User: The target is the ubiquinone-binding protein from a Gammaproteobacteria bacterium, possibly one domain of it: MPQINRSALMPFSQKDIFNLVNDVEAYPDFLPWCSSAKVLEKTCDQVLAKLTLKKVGVSYELVTRNRLSPFNLIDIEFVEGPLQSLKGVWLFTELGDLGCKVEMSLSFELKKRFIDKAMGTLLENAAEDMVSLFSARAASVLTEL
The binder to improve is an 83-residue minibinder: MELTMEEILKKLNEDELFEYISVIIAVLSGEPFKPNKKSYSENPELYKAFLKKFEKVVKKMSKEQLKNIGKIAKKIYYKKKKR

Predicted complex (target, then binder):
Amino acid sequence: MPQINRSALMPFSQKDIFNLVNDVEAYPDFLPWCSSAKVLEKTCDQVLAKLTLKKVGVSYELVTRNRLSPFNLIDIEFVEGPLQSLKGVWLFTELGDLGCKVEMSLSFELKKRFIDKAMGTLLENAAEDMVSLFSARAASVLTEL
Amino acid sequence: MELTMEEILKKLNEDELFEYISVIIAVLSGEPFKPNKKSYSENPELYKAFLKKFEKVVKKMSKEQLKNIGKIAKKIYYKKKKR
């Protein structure tokens, strides 16, 4: 499975964008493919979360462990779900008074024995849209005119 | 301590630099910048946030910094005209 890379510039602080991405339980509010998100465990440097992903009459549960390096980086590890593996990285670069650069990479492998192409397409599309959706969310909730 | 504008711009790839320079030029000219990015047209609040942020930054620039931005903008816009 190829690696999906996306980036965007955001006129908001690195800390605010990191915290926005780390607020996993808010994902169903603005990610159309995410119907539910629940934090199972949380420490100062890890978040274990269960996400329910939805595509046309089918839903999937995915459990991930995010390892946090505030406010620079979030490593996404696969724990459980309809995949062989998943790895993701969020990288946040402070650009001083001009805001923040956000980069996201995601790769995954489908299970070889029972290949679910619908899950593969869902994750691919989600990863392709993720940075754009977070940019829109940031503008919506961080812009308090 | 704090990053200079020059240091910030060096962190950007060519497309990102084009994006930031275009917003700076829009602020300086007072003309609405019509962004090439679909995310801006689909989310005008993001574009407004960029303009508002950069208005504050541009007001603090010296004449030398503004002149340097103009030189950078000309180089980038020339490169973008070629495929």
Where does it sit?

Reply: Structures and outcomes alike are computed here; nothing has been measured. In the model, the binder covers a greasy strip on the target's strands, Leu9, Met10, Leu95 and Leu98. Charged target residues flank it: Asp97 in a loop and Lys101 on a strand. Target Ser135 and Ala139 lie on a nearby helix. The binder's Ile8, Lys11, Leu12, Tyr20, Phe50 and Phe54 cover much of the strip, while its Glu16 forms a salt bridge with target Lys101. Each trial is compared with the parent, the best design so far.

User: The first trial makes two swaps in helix 3, F50N and K52M. What is predicted?

Reply: With F50N and K52M, predicted affinity falls a long way, so the parent stays. Phe50 lies against target Leu9, Met10 and Pro11, whereas Lys52 only grazes target Leu145. The variant has no dependable pose. A likely reason is that asparagine is too polar and small for that greasy patch, though the trial can't separate the two swaps.

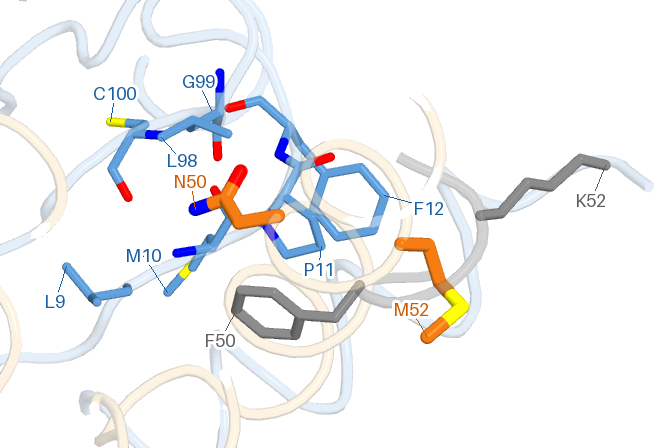
F50N and K52M, with the old side chains gray, the new ones orange and target residues, including Leu9, Met10 and Pro11, blue; the variant is laid onto the earlier pose. These views use one predicted model apiece and draw its polar contacts as dashes; a bond that most other predictions lack is treated as absent in the text.

User: What about Y20E in helix 2, together with E45Q and F54I in helix 3?

Reply: Y20E, E45Q and F54I together are expected to hurt badly; the parent is unchanged. Tyr20 touches target Leu9, Leu95 and Leu98, and its side chain hydrogen-bonds to the backbone of Leu98. Phe54 also covers Leu98, and Glu45 is only near target Ala139. The modelled complex becomes unreliable. Putting a charged glutamate among leucines is a plausible cause, but F54I or E45Q may share the blame.

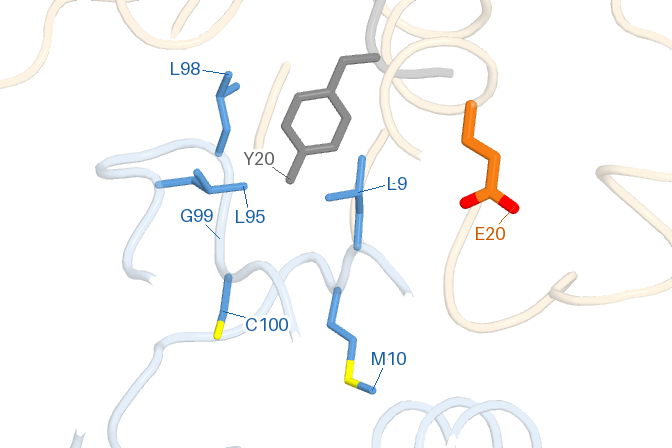
Y20E, with target Leu9, Leu95 and Leu98 among the residues drawn and the variant laid onto the earlier pose.

User: Glu2, in the loop at the start of the binder, is next. What does E2K do alone?

Reply: E2K alone sends predicted affinity sharply down, and Glu2 stays in the parent. Glu2 sits near target Asp97, negative beside negative, so a positive lysine looks sensible on charge. Yet the variant gets no trustworthy pose, and the contacts don't explain why.

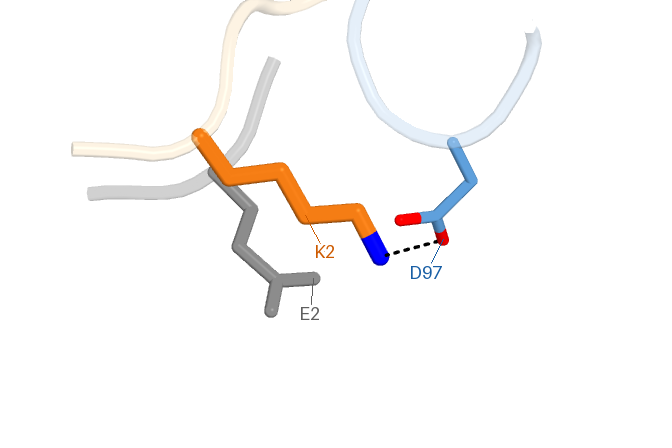
E2K beside target Asp97.

User: And E2K paired with N13D, in the loop after helix 1?

Reply: E2K with N13D is still expected to hurt, though less drastically, and neither swap is kept. Lys2 now forms a salt bridge with target Asp97, and Asp13 comes near target Lys101. But the pose shifts: the binder's Met5 leaves target Leu98, Leu12 trades Leu95 for Leu9, and Glu16 loses Lys101. Lys11 gains target Thr93 and a hydrogen bond from its backbone to Lys101. Perhaps the new charge pairing doesn't repay those losses.

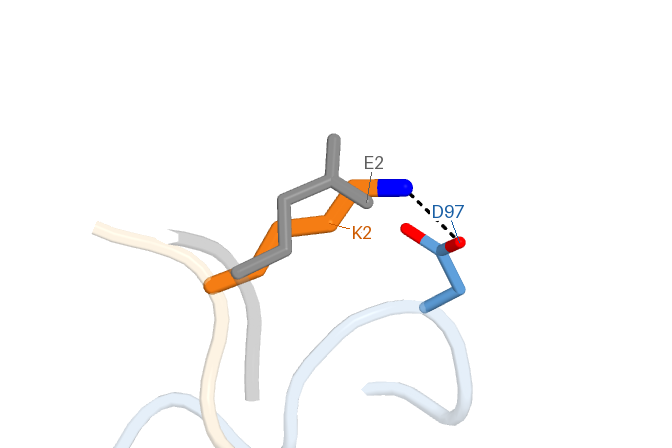
E2K in the pair with N13D, shown beside target Asp97.

User: Lys11 is in helix 1. What happens with K11Y?

Reply: For K11Y, predicted affinity falls heavily, and the parent keeps lysine. Lys11 lies along target Leu95; with tyrosine, no pose can be relied on. The swap trades a flexible, positively charged chain for a bulky, neutral ring, which may suit this spot less well.

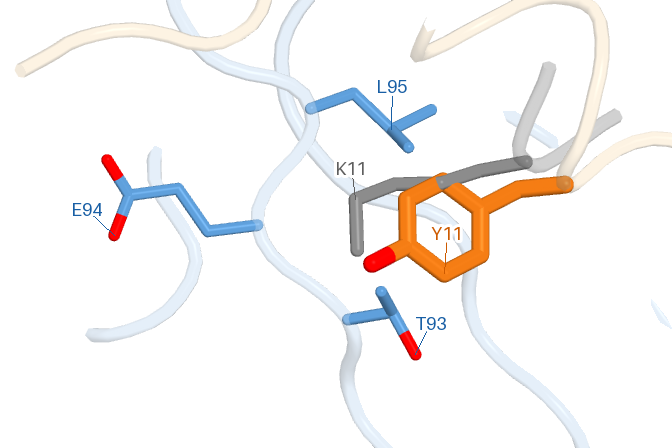
K11Y, with target Thr93, Glu94 and Leu95 drawn.

User: Now L3M, in the first loop?

Reply: L3M is expected to help, and Met3 joins the parent. Leu3 makes only slight contact with target Glu94 and Gly96, while Met3 rests against target Leu95. The binder's Lys53 also gains contact with target Leu98. Methionine's longer, flexible, greasy chain probably suits Leu95.

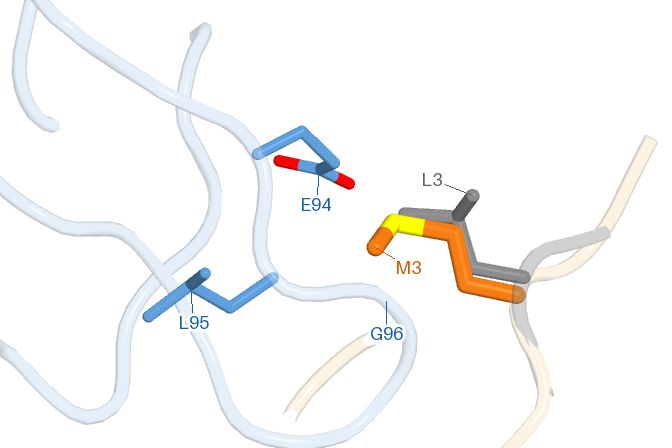
L3M, with target Glu94, Leu95 and Gly96 drawn.

User: On that parent, what if K11Y is combined with L46A in helix 3?

Reply: K11Y plus L46A is expected to hurt severely, so both swaps are dropped. Lys11 touches target Leu95, and Leu46 touches target Pro11 and Ala139. The pair leaves no convincing pose, so the new contacts can't be read. Trimming Leu46 removes greasy surface, but the fall can't be pinned on either swap.

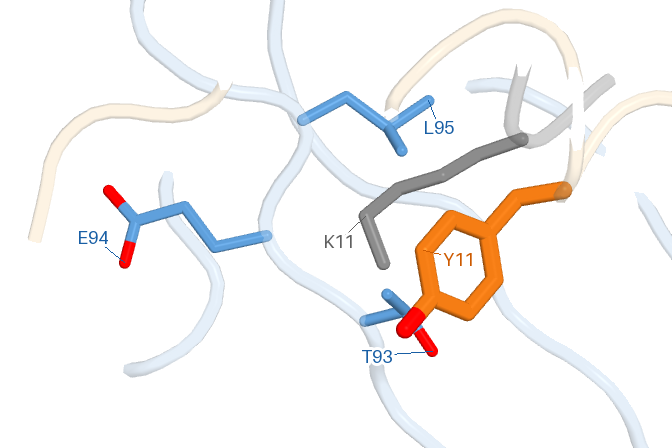
K11Y in the pair with L46A, with target Thr93, Glu94 and Leu95 drawn.

User: And L46A with L12F, in the loop after helix 1?

Reply: L12F with L46A raises predicted affinity, and both swaps enter the parent. Phe12 keeps Leu12's contacts with target Leu9 and Leu95. Ala46 gives up Pro11 and Ala139, but its backbone hydrogen-bonds to target Ser135. As the pose shifts, Lys11 gains Thr93 and a backbone hydrogen bond to Lys101, and Asn43's side chain bonds to the backbone of Ser132. Glu16 loses Lys101, and Tyr20 loses Leu95 and its bond to Leu98. Phenylalanine's larger greasy surface may help, but the swaps were not tested apart.

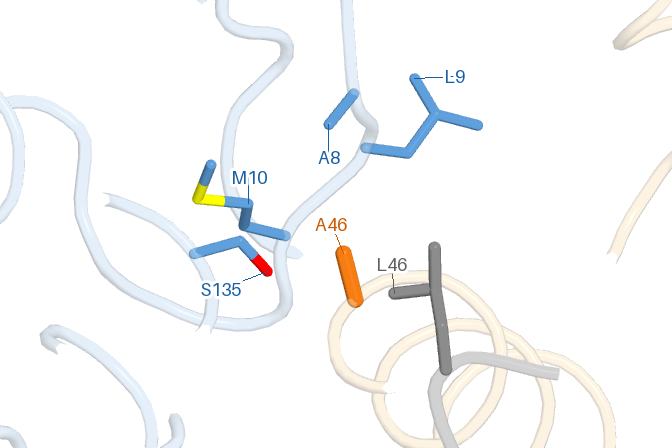
L46A, with target Ala8, Leu9, Met10 and Ser135 drawn and the old binder laid onto the new pose.

User: What about two residues away from the target, E14A in helix 2 and Y47L in helix 3?

Reply: E14A and Y47L together are expected to hurt greatly, and the parent stands. Neither Glu14 nor Tyr47 has a steady contact with the target, yet the variant loses its reliable pose. The contacts offer no explanation, and the trial doesn't show which swap matters.

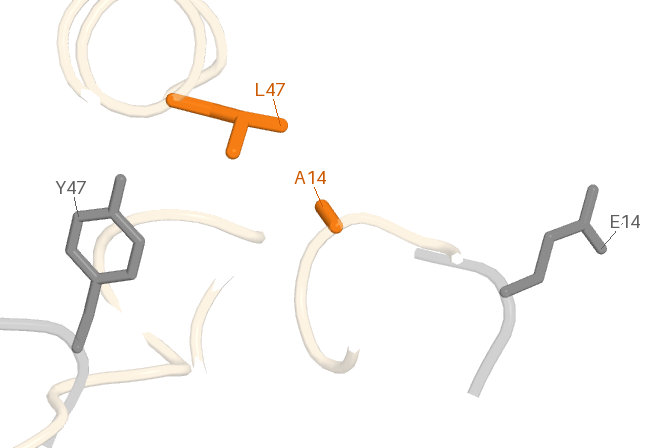
E14A and Y47L, with the variant laid onto the earlier pose and no target residue close enough to draw.

User: The parent has changed since K11Y was tried alone. What does it do now?

Reply: K11Y again brings a large predicted loss, and Lys11 remains. In this parent, Lys11 touches target Thr93 and Leu95, and its backbone hydrogen-bonds to Lys101. The tyrosine variant has no secure pose. Once more, exchanging a charged, flexible chain for a bulky ring may be the trouble.

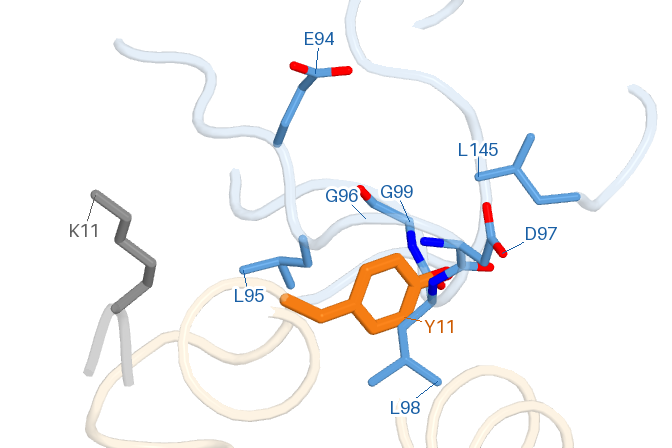
K11Y in the newer parent, with target Leu95, Asp97 and Leu98 among the residues drawn and the variant laid onto the earlier pose.

User: Does adding E2K to K11Y change the picture?

Reply: E2K with K11Y still lowers predicted affinity, though not as steeply, so neither is carried forward. This time Tyr11 keeps all of Lys11's contacts, including the backbone bond to target Lys101. Lys2 pairs with target Asp97, and the binder's Asn13 hydrogen-bonds to target Ser7. Against that, Phe12 loses Leu95 and Asn43 loses its bond to Ser132. Those losses may outweigh the gains.

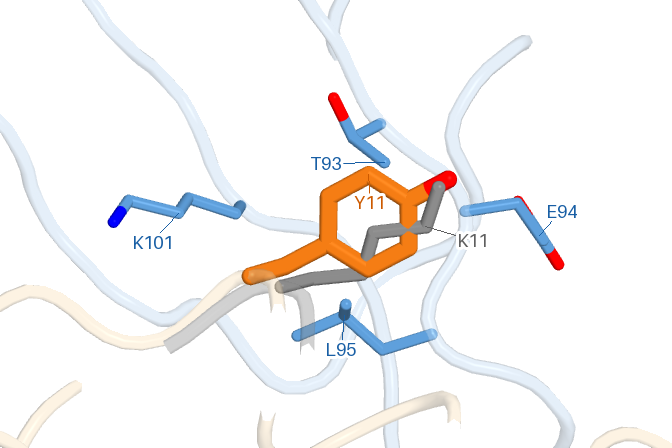
K11Y in the pair with E2K, with target Thr93, Glu94, Leu95 and Lys101 drawn.

User: How about three loop swaps together: N13D, N36D and N43S?

Reply: N13D, N36D and N43S are expected to hurt strongly as a set, leaving the parent as it is. Asn43 touches target Ser132, and its side chain hydrogen-bonds to the backbones of Ser7 and Ser132. Asn13 is only near Ser7 and Lys101, and Asn36 has no steady contact. With the variant's pose in doubt, one possible reason is that serine's shorter side chain can't replace Asn43's bonds, but no single swap is isolated.

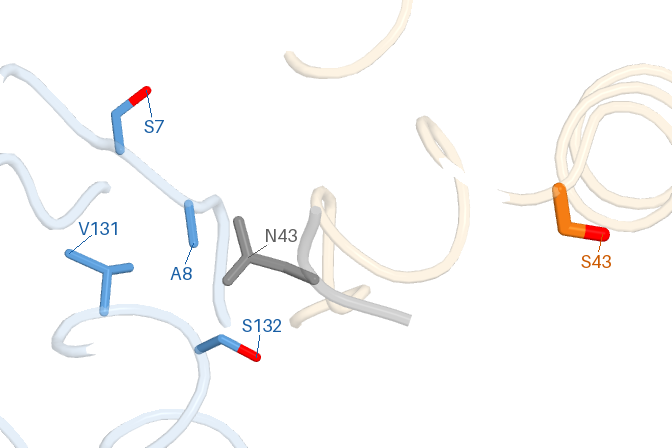
N43S, with target Ser7, Ala8, Val131 and Ser132 drawn and the variant laid onto the earlier pose.

User: Back to Phe50: what if it stays greasy, as F50L?

Reply: F50L drives predicted affinity far down, and Phe50 stays. In this parent it spans target Leu9, Met10, Pro11, Leu95 and Leu98, and the leucine variant has no solid pose. Since leucine is also greasy, the likely loss is the size and flat aromatic surface of the ring.

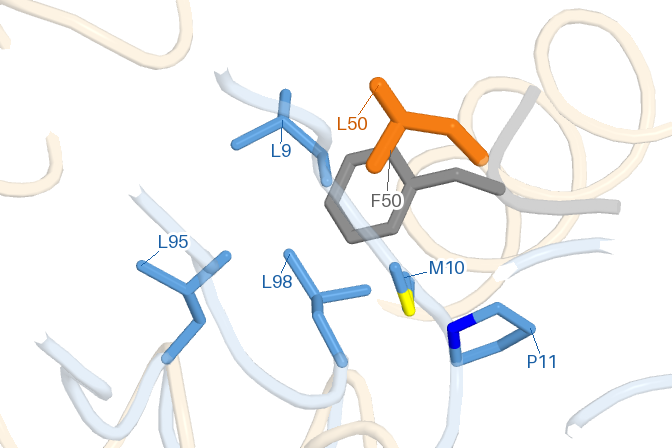
F50L, with target Leu9, Met10, Pro11, Leu95 and Leu98 drawn and the variant laid onto the earlier pose.

User: What if K74E, in helix 4, joins E2K and K11Y?

Reply: E2K, K11Y and K74E together are expected to hurt badly, and none is kept. Glu2 is near target Asp97, Lys11 has its contacts with Thr93, Leu95 and Lys101, and Lys74 has no steady contact. The pose can't be trusted, and the contacts don't show what K74E contributes.

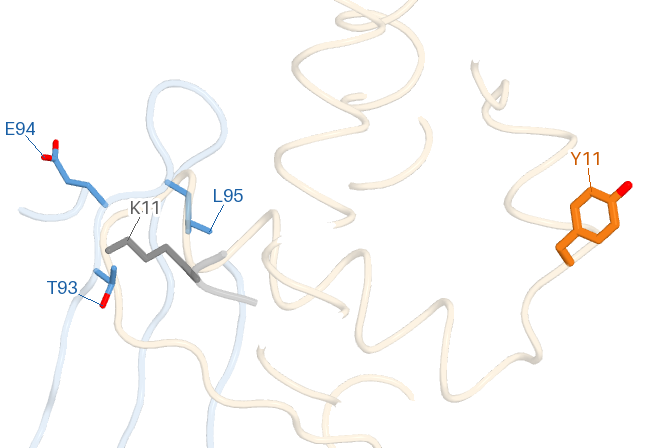
K11Y in the set with E2K and K74E, with target Thr93, Glu94 and Leu95 drawn and the variant laid onto the earlier pose.

User: And E2K with Y20H?

Reply: E2K with Y20H produces a steep predicted drop, so the parent holds. His20 still touches target Leu9, as Tyr20 does, and Asn43 gains a hydrogen bond to target Ser135. Lys2 makes only light contact with target Asp97. Histidine's more polar ring may suit Leu9 less well, though E2K could contribute.

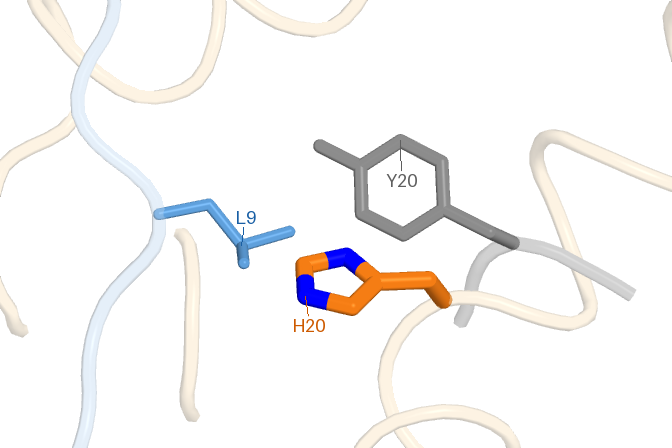
Y20H beside target Leu9, with the old binder laid onto the new pose.

User: Next, E2K is combined with I25K in helix 2 and N43L in the loop before helix 3. What is expected?

Reply: E2K, I25K and N43L together are expected to help, and all three join the parent. The contacts don't readily explain it. Lys2 only brushes target Asp97, and residue 25 has no steady contact before or after. Leu43 gives up Asn43's contacts with Ser7 and Ser132, and Met5 loses Leu98. The one gain is Asn13's hydrogen bond to Ser7. No swap can be credited alone.

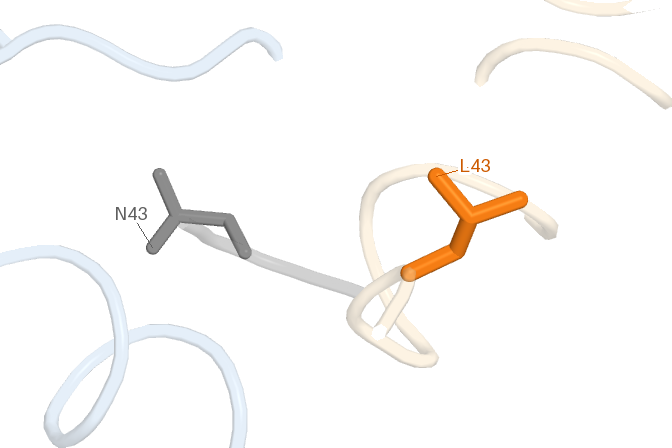
N43L, with the old binder laid onto the new pose and no target residue close enough to draw.

User: Then what does L43S do in that parent?

Reply: L43S is expected to hurt badly, and Leu43 stays. Leu43 has no steady target contact, while Ser43 lightly meets target Ser132 and Ser135. Asn13 loses its bond to Ser7, which may be part of the cost, but the contacts don't account for so large a fall.

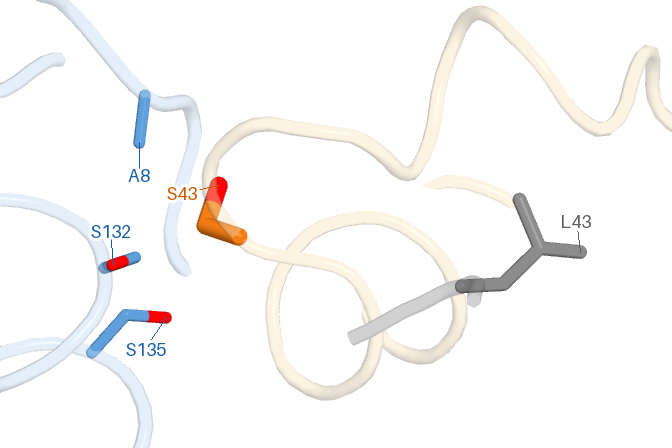
L43S, with target Ala8, Ser132 and Ser135 drawn and the old binder laid onto the new pose.

User: And K52R, in helix 3?

Reply: K52R leaves predicted affinity about level, so the parent keeps Lys52. Neither side chain has a steady contact with the target, and both are positively charged, which fits the lack of change.

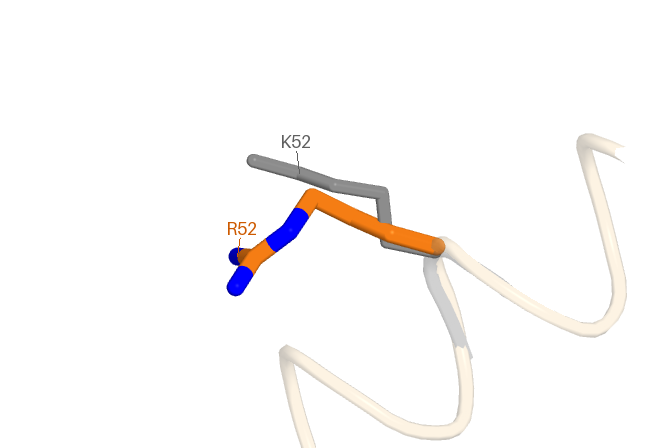
K52R, with no target residue close enough to draw.

User: That was the last trial. Which design is best?

Reply: The best is the parent carrying E2K, L3M, L12F, I25K, N43L and L46A. Its predicted affinity is far above the starting design's, and its modelled pose is confident. Its sequence is: MKMTMEEILKKFNEDELFEYISVIKAVLSGEPFKPNKKSYSELPEAYKAFLKKFEKVVKKMSKEQLKNIGKIAKKIYYKKKKR

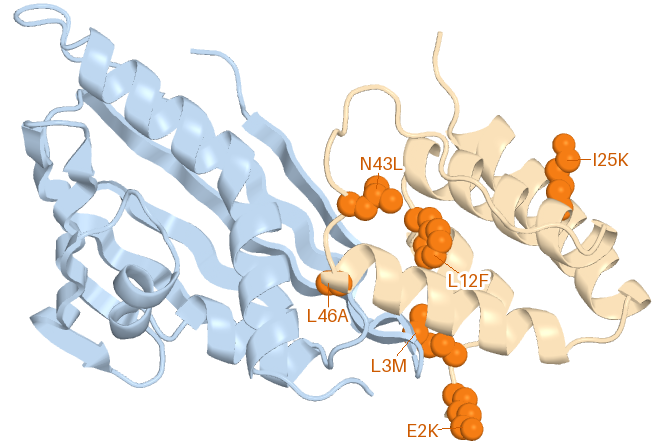
The whole final complex, with the target pale blue, the binder pale orange and the side chains that differ from the start shown as orange spheres.

User: So what does this target want from a binder?

Reply: The predictions favor a greasy, well-filled surface over target Leu9, Met10, Leu95 and Leu98. Phe50 is central: leucine alone fails there, and asparagine fails alongside K52M, so keep a large aromatic. Tyr20 also looks worth keeping, though glutamate and histidine were tried only in company. Met3 is favored over leucine beside Leu95. Phe12 and Ala46 work as a pair, with their separate shares unknown.

Keep Lys11, since tyrosine alone is predicted to hurt in two parents. At position 43, leucine clearly beats serine in the final setting, but its edge over asparagine rests on a combined trial. Glu16 pairs with target Lys101, and Lys53's side chain bonds to the backbones of Asp97 and Leu145; both are sensible to retain, though neither was varied.

Avoid small or polar replacements at position 50, and don't rely on charge matching alone. Lys2 suits Asp97 on paper, yet E2K by itself is expected to hurt and succeeds only with I25K and N43L. Position 52 accepts lysine or arginine. Finally, test even distant residues with care: E14A with Y47L touches nothing on the target, yet is predicted to cost a great deal.